# Side-chain swaps in an antibody Fv against an archaeal DUF1805 protein

The target was a DUF1805 domain-containing protein from Archaea.

Target sequence: MVFIEQIKLKGGIALGLKFEMQHASLIVVKAERGFVMCGYLDISTAEKLGDVAVRVSGVNTFEDVLTAEVKSITPQAKELGITLGMRAKDALELMF

Starting Fv, with heavy and light chains each numbered sequentially: VH: QVQLVQSGAEVKKPGSSVKVSCKASGYNISTFELHWVRQAPGQGLEWIGYIFLRLDTTEYNQKFKDKATITADESTNTAYMELSSLRSEDTAVYYCARNDGDGLYWGQGTLVTVSS VL: DIQMTQSPSTLSASVGDRVTITCSASSSLDYIHWYQQKPGKAPKLLIYTTSNLASGVPARFSGSGSGTEFTLTISSLQPDDFATYYCHQYSGGIMTFGQGTKVEVK

Predicted starting complex, target first:
Amino acid sequence: MVFIEQIKLKGGIALGLKFEMQHASLIVVKAERGFVMCGYLDISTAEKLGDVAVRVSGVNTFEDVLTAEVKSITPQAKELGITLGMRAKDALELMF
Amino acid sequence: QVQLVQSGAEVKKPGSSVKVSCKASGYNISTFELHWVRQAPGQGLEWIGYIFLRLDTTEYNQKFKDKATITADESTNTAYMELSSLRSEDTAVYYCARNDGDGLYWGQGTLVTVSS
Amino acid sequence: DIQMTQSPSTLSASVGDRVTITCSASSSLDYIHWYQQKPGKAPKLLIYTTSNLASGVPARFSGSGSGTEFTLTISSLQPDDFATYYCHQYSGGIMTFGQGTKVEVK
């Protein structure tokens, strides 16, 4: 099953994408200047591409993503003030 | 080069207040969390709180919630910490520090001495 | 709040010794940072995210650990390494430091 959702934040509207895989969901929340990825995705690839990206783990819903703590960041995300341990919701706010 | 330069040492009487400044250069102070940490003579590091202008957020260690006020002025690229109702146990070196996502990068510190 | 307890509080060592400092957390952490502080100076970032050397930090320093137990190691102590070391955590908007470990001349 595929789910697409608009997620209202203080700084703008993010777009959530969720694919139900076999044992977990592939889930991404994209803001204007960057995105939050789940554990299925590779943070080092995002870094090589120059993306503003952060990675969270243990998430299955868009709400799980927003409340999860950032576990990895790309250098470009770090330049925006995003830190390890930050709530992904707050990281998304810095991406507008 | 990224730098945090703090205001000079202060000697204050009990019951007064002090405002310590922390001027950032090499980056916009609004972009990162700016923390304040103190160190009493011969003691360890004690976190006071932070300001993060881009998220409009100020957070305090509960111990300092009625003691410290953290502000910043983006136009001068400077953060401030005001301490009120000073007591002798507030004698310490006060540091500002930028949270770079890879830990803290510190200013040089400001000695505040509270004595009669 | 998460409490950080360092061991030992004071350590006497000679140049060339292998030095090990531990940091215990009251709750599981994903990572910690280590700082070095010399008398009259600000703390300096030494190791970030448990095991990564900060810029300009000599290779004799290393960090490891997970969960509630973390370790800073100096493989061969040098004269410049006599200092106080602090572990540090930042989680949930709350910052906590260990009480410090002073490494002094034996």

All structures and binding changes reported here came from a computational model of the interface, and none was measured.

Design 1. The swap light T49W replaced a threonine in CDR-L2 that only grazed target L84. The prediction was a loss in affinity, and the starting design was kept. The complex could not be modelled reliably, so no new contacts were assigned. Tryptophan may have been too bulky for the space beside target L84.

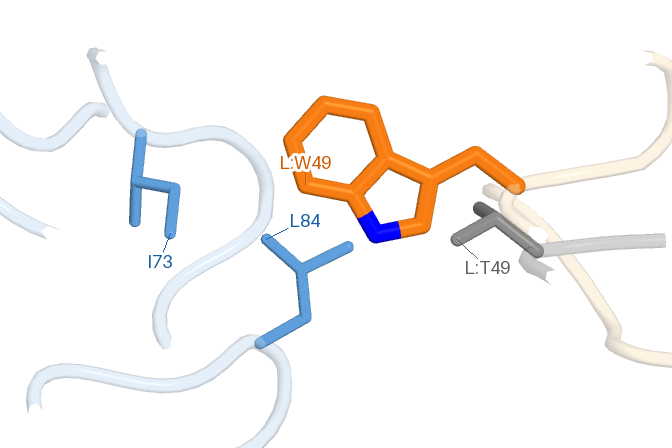
Light T49W near target I73 and L84, with the old side chain in gray, the new one in orange and target residues in blue. In every panel, a dashed line is a polar contact in that particular model; some don't hold up in repeat predictions, and the text doesn't count them.

Design 2. Heavy R54T removed a CDR-H2 arginine that lay against target L94 and hydrogen-bonded to its backbone, close to the like charge of target R33. This binder was predicted to engage the target less tightly than the starting design, and was set aside. Again no dependable binding arrangement emerged. Threonine relieved the charge conflict in principle, but was probably too short to replace the arginine's contacts.

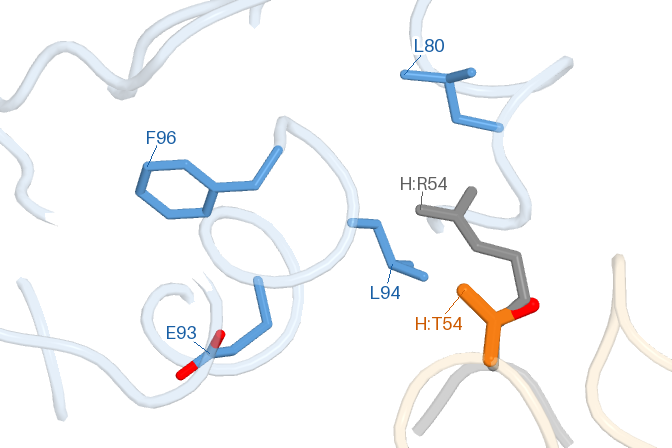
Heavy R54T near target L80, E93, L94 and F96.

Design 3. Light G92L added a side chain in CDR-L3, where glycine had made only faint contact with target E69. The computed result was a large gain, and this became the best design so far. The leucine rested against target E69 and R87 and formed a backbone-to-backbone hydrogen bond with target G85. Heavy G101 gained a similar bond with target L84, while light Y31 moved its hydrogen bond from the backbone of target L84 to that of G85. Leucine probably filled empty space along the nonpolar stems of the charged residues, helping the backbones pair.

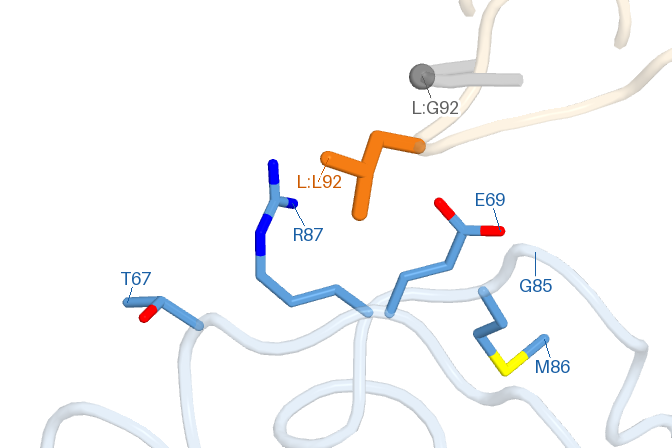
Light G92L near target T67, E69, G85, M86 and R87.

Design 4. Heavy D102Y replaced a CDR-H3 aspartate that formed a salt bridge with target K78 and touched target L84. With this swap the modelled interface became stronger, and it was carried forward. The tyrosine lay across target I73, K78 and L84, and heavy D100 took over the salt bridge, although light Y31 lost its bond to target G85. The ring likely covered this largely nonpolar patch better than aspartate, while the lysine kept an acidic partner.

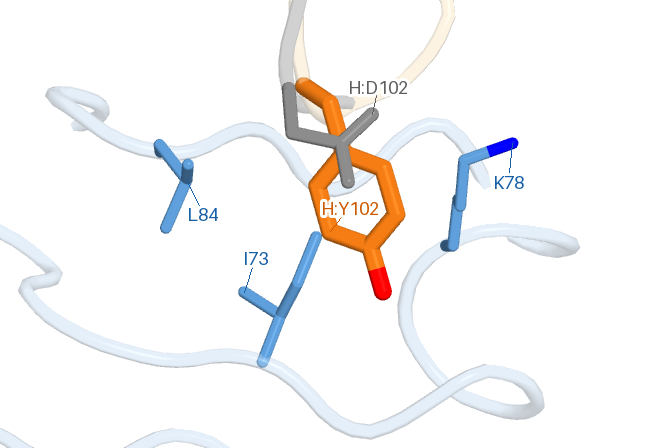
Heavy D102Y near target I73, K78 and L84.

Design 5. Heavy G101W was combined with light H33V. The glycine had paired its backbone with target L84, which the histidine only brushed. Against the best design so far, the pair was predicted to give a much poorer binder and was dropped. Tryptophan reached target I73 and K78 but lost the backbone bond, and valine made no lasting contact. Heavy F52 left target G81 and M86, and light D30 approached the like charge of target E69. The bulky ring may have displaced the binder, though neither swap was tested alone.

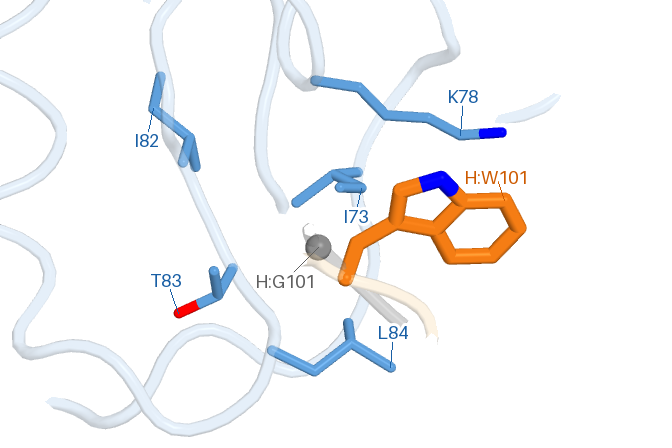
Heavy G101W near target I73, K78, I82, T83 and L84.

Design 6. Heavy R54M replaced the arginine near target R33, which by now hydrogen-bonded to the backbones of target L80 and L94 and rested on the latter. The model pointed to a loss in affinity, so the arginine stayed. Methionine kept the contact with target L94 and removed the charge conflict, but could not donate the hydrogen bonds. Those bonds apparently outweighed the repulsion.

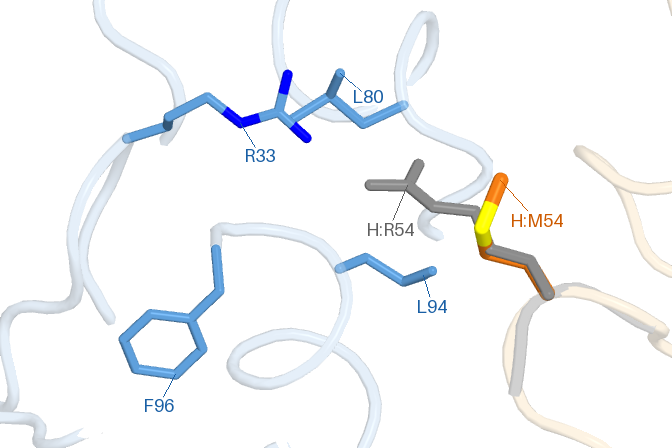
Heavy R54M near target R33, L80, L94 and F96.

Design 7. Light S91D changed a CDR-L3 serine that hydrogen-bonded to target E69. The resulting binder was expected to hold the target less tightly than the best design so far, and was not retained. Aspartate still touched target E69, but a hydrogen bond had given way to neighboring negative charges, the likely cause of the loss.

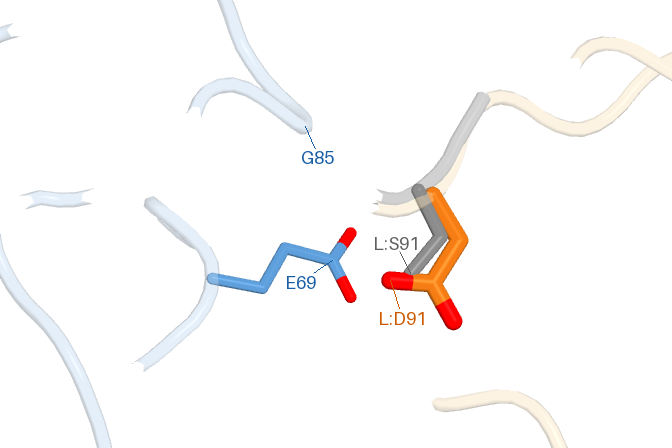
Light S91D near target E69 and G85.

Design 8. Heavy F32Y was paired with light L92G. The phenylalanine had rested on target G81, while the leucine contacted target E69 and R87 and made backbone hydrogen bonds to target G85 and R87. The computed verdict was a large loss, and both swaps were discarded. Tyrosine kept its contact and added a hydrogen bond to the backbone of target K78. Glycine was left with only a backbone bond to target E69, and light Y90 lost contact with target G85. Given design 3, removing the leucine was the likelier cause, although the tyrosine's own effect remained unknown.

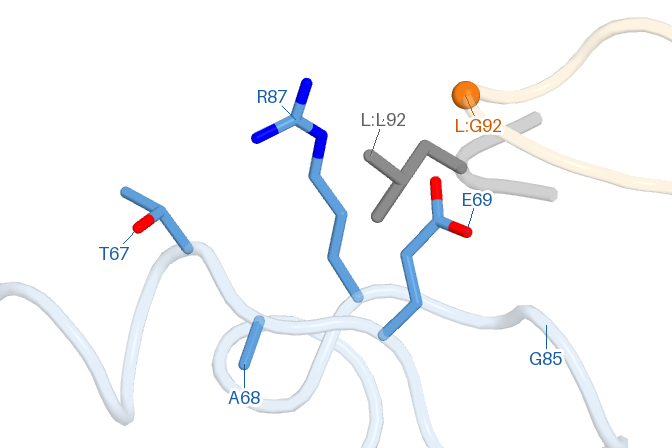
Light L92G near target T67, A68, E69, G85 and R87.

Design 9. Heavy N99A and heavy G101L altered CDR-H3, where asparagine lay against target T83 and glycine paired with the backbone of target L84. The predicted interface became much weaker, and neither swap was kept. Alanine scarcely reached target T83. Leucine contacted target I73, K78 and L84 but lost the backbone bond, and heavy Y102 came away from target I73 and K78. As in design 5, a side chain at heavy 101 seemed disruptive, here competing for the tyrosine's patch, but the alanine may also have contributed.

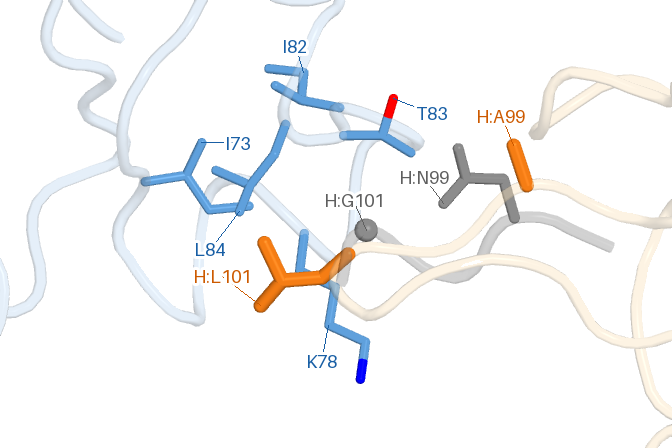
Heavy G101L and N99A near target I73, K78, I82, T83 and L84.

Design 10. Light G93L enlarged a CDR-L3 glycine in marginal contact with target G85 and R87. Relative to the best design so far, this was predicted to give a poorer binder, and glycine was retained. The leucine found no stable partner. Heavy E59 lost its salt bridge with target R87, and light L92 lost its backbone bond to the same residue, suggesting that the added bulk disturbed the fit around that arginine.

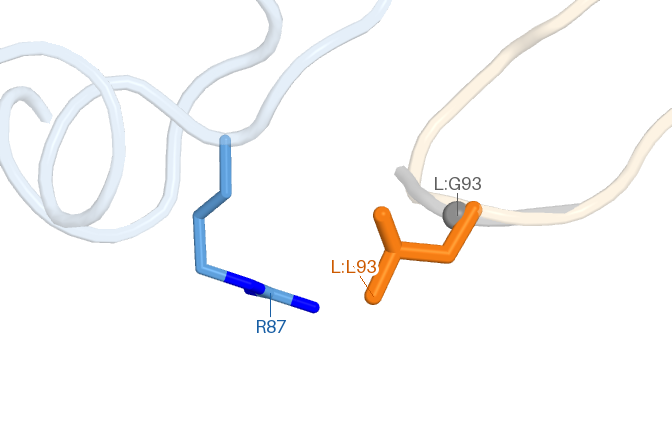
Light G93L near target R87.

Design 11. Heavy T31F and heavy E33D changed CDR-H1, where threonine skimmed target L80 and G81 and glutamate skimmed target T83 and M86. The model indicated a large loss in affinity, and the pair was dropped. Phenylalanine settled against target L80, while aspartate only grazed target T83. Heavy F52 lost contact with target G81, and heavy D100 lost its salt bridge with target K78. These indirect losses may have outweighed the new contact, but could not be assigned to either swap.

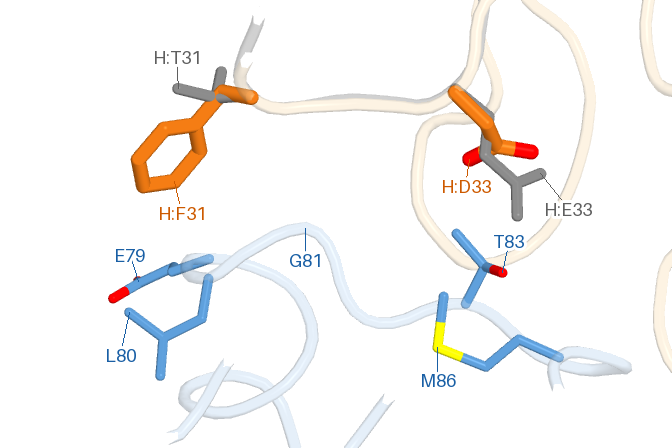
Heavy T31F and E33D near target E79, L80, G81, T83 and M86.

Design 12. Heavy E33Q was combined with heavy R54K. The glutamate had lightly touched target T83 and M86, and the arginine had bonded to the backbones of target L80 and L94 while lying near target R33. This binder was predicted to engage the target more tightly, and became the best design so far. Glutamine made the same faint contacts. Lysine still bonded to target L80 and rested on L94, without the close approach to target R33, though the bond to target L94 was lost and heavy F52 left target M86. Reduced repulsion may have helped, as may neutralizing heavy 33; the effects were not separated.

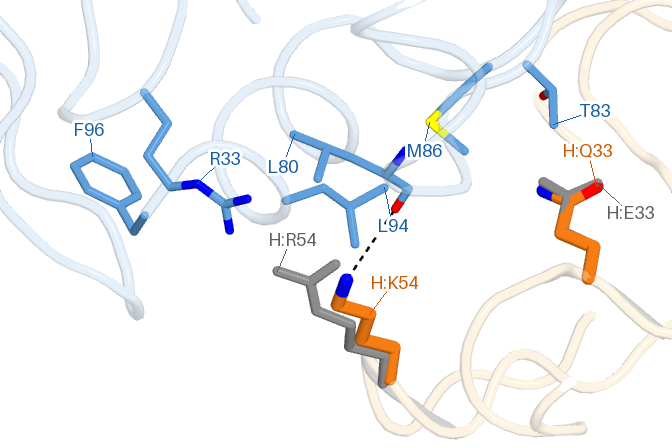
Heavy R54K and E33Q near target R33, L80, T83, M86, L94 and F96.

Design 13. Light L92M replaced the leucine that lay against target E69 and R87 and made backbone bonds to target G85 and R87. The computed effect was neutral, and leucine stayed. Methionine kept the packing and the bond to target G85, added contact with target A68, and lost the bond to target R87. A flexible nonpolar side chain of similar size appeared to serve equally well.

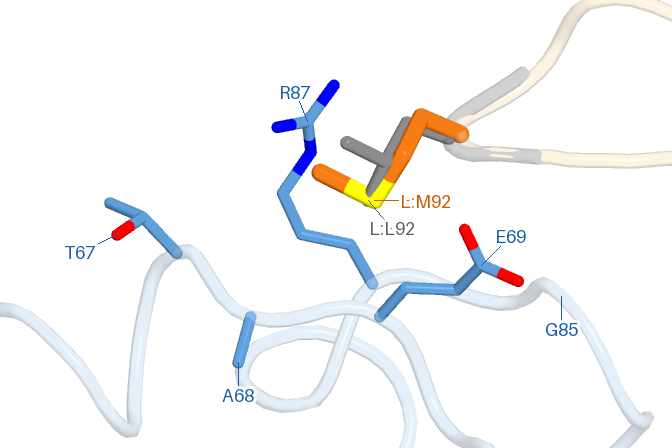
Light L92M near target T67, A68, E69, G85 and R87.

Design 14. Heavy Q33M replaced the glutamine at the fringe of target T83 and M86. The modelled interface became weaker, so glutamine was kept. Methionine touched the same residues just as lightly, and light Y31 gained a hydrogen bond to the backbone of target K71. The contacts did not explain the loss.

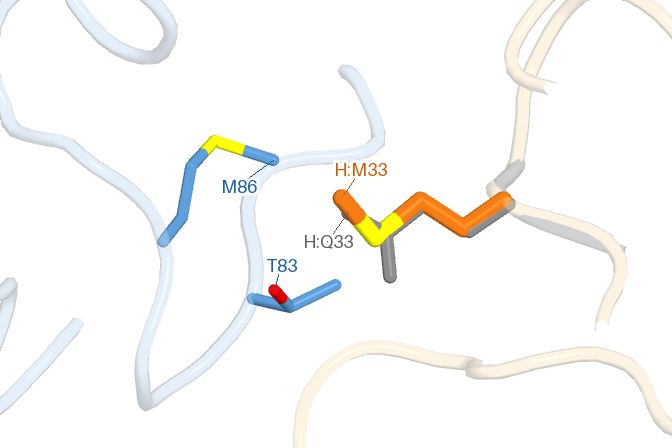
Heavy Q33M near target T83 and M86.

Design 15. Heavy F52Y was paired with light L92Y. The phenylalanine had rested on target L94, and the leucine had contacted target E69, G85 and R87. Against the best design so far, the pair was predicted to leave a much poorer binder and was discarded. Heavy Y52 preserved its contact. Light Y92 engaged only target E69, losing the backbone bonds to target G85 and R87, and the salt bridge from heavy E59 to target R87 disappeared. The ring probably fitted poorly where leucine and methionine had been accommodated, although a cost from heavy F52Y was not excluded.

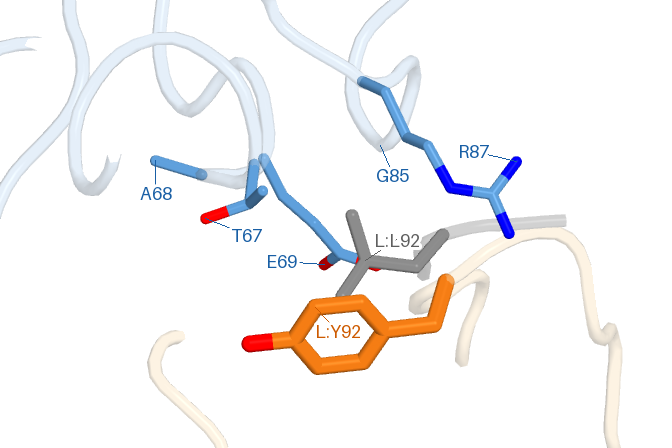
Light L92Y near target T67, A68, E69, G85 and R87.

Design 16. Heavy L55H replaced a CDR-H2 leucine that lay against target D90 and L94. The prediction was a large loss in affinity, and leucine was retained. Histidine touched target D90 and E93 but no longer L94. Heavy E59 lost its salt bridge with target R87, and light Y31 lost its hold on target V70 and K71. Giving up the nonpolar contact may have shifted the whole Fv.

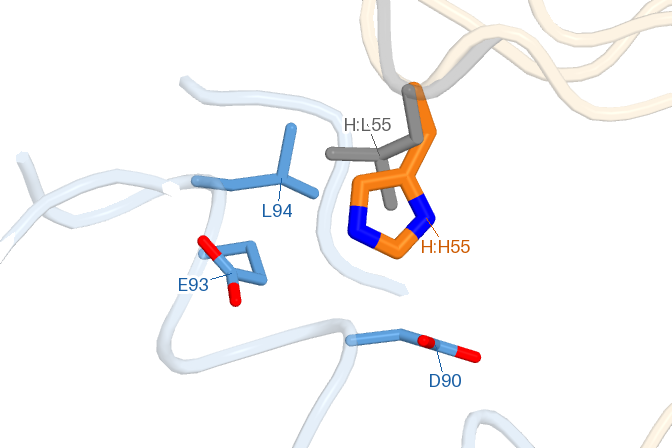
Heavy L55H near target D90, E93 and L94.

Design 12 was the best overall, carrying light G92L and heavy D102Y, E33Q and R54K. It was predicted to bind far better than the starting design, and its interface was modelled with confidence.

Final sequence: VH: QVQLVQSGAEVKKPGSSVKVSCKASGYNISTFQLHWVRQAPGQGLEWIGYIFLKLDTTEYNQKFKDKATITADESTNTAYMELSSLRSEDTAVYYCARNDGYGLYWGQGTLVTVSS VL: DIQMTQSPSTLSASVGDRVTITCSASSSLDYIHWYQQKPGKAPKLLIYTTSNLASGVPARFSGSGSGTEFTLTISSLQPDDFATYYCHQYSLGIMTFGQGTKVEVK

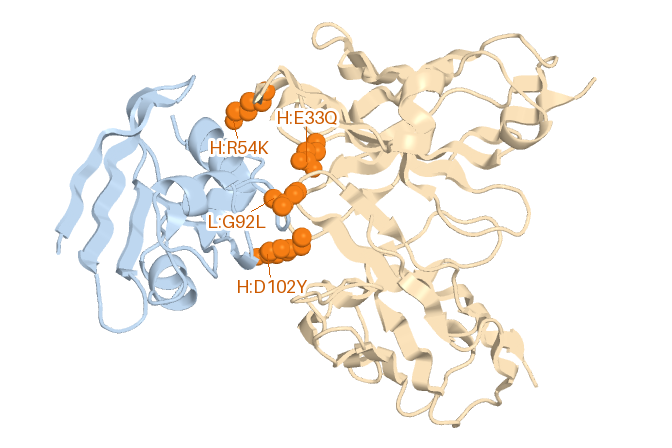
The final complex, with the target in pale blue, the binder in pale orange and side chains differing from the start as orange spheres.

The predictions favored a medium-sized nonpolar residue at light 92, between target E69 and R87, and tyrosine at heavy 102, over target I73, K78 and L84. Backbone pairing from light L92 and heavy G101 to target G85 and L84 accompanied these contacts. Heavy F52 and L55 covered target L94, while heavy 54 did best with a long hydrogen-bond donor, lysine in combination with glutamine at heavy 33. Acidic heavy E59, heavy D100 and light D30 met target R87, K78 and K71, respectively. The predictions disfavored an acid at light 91 facing target E69, added bulk at light 49 or 93, histidine at heavy 55 and methionine at heavy 33. On evidence from paired swaps only, they also argued against large side chains at heavy 101 and tyrosine at light 92.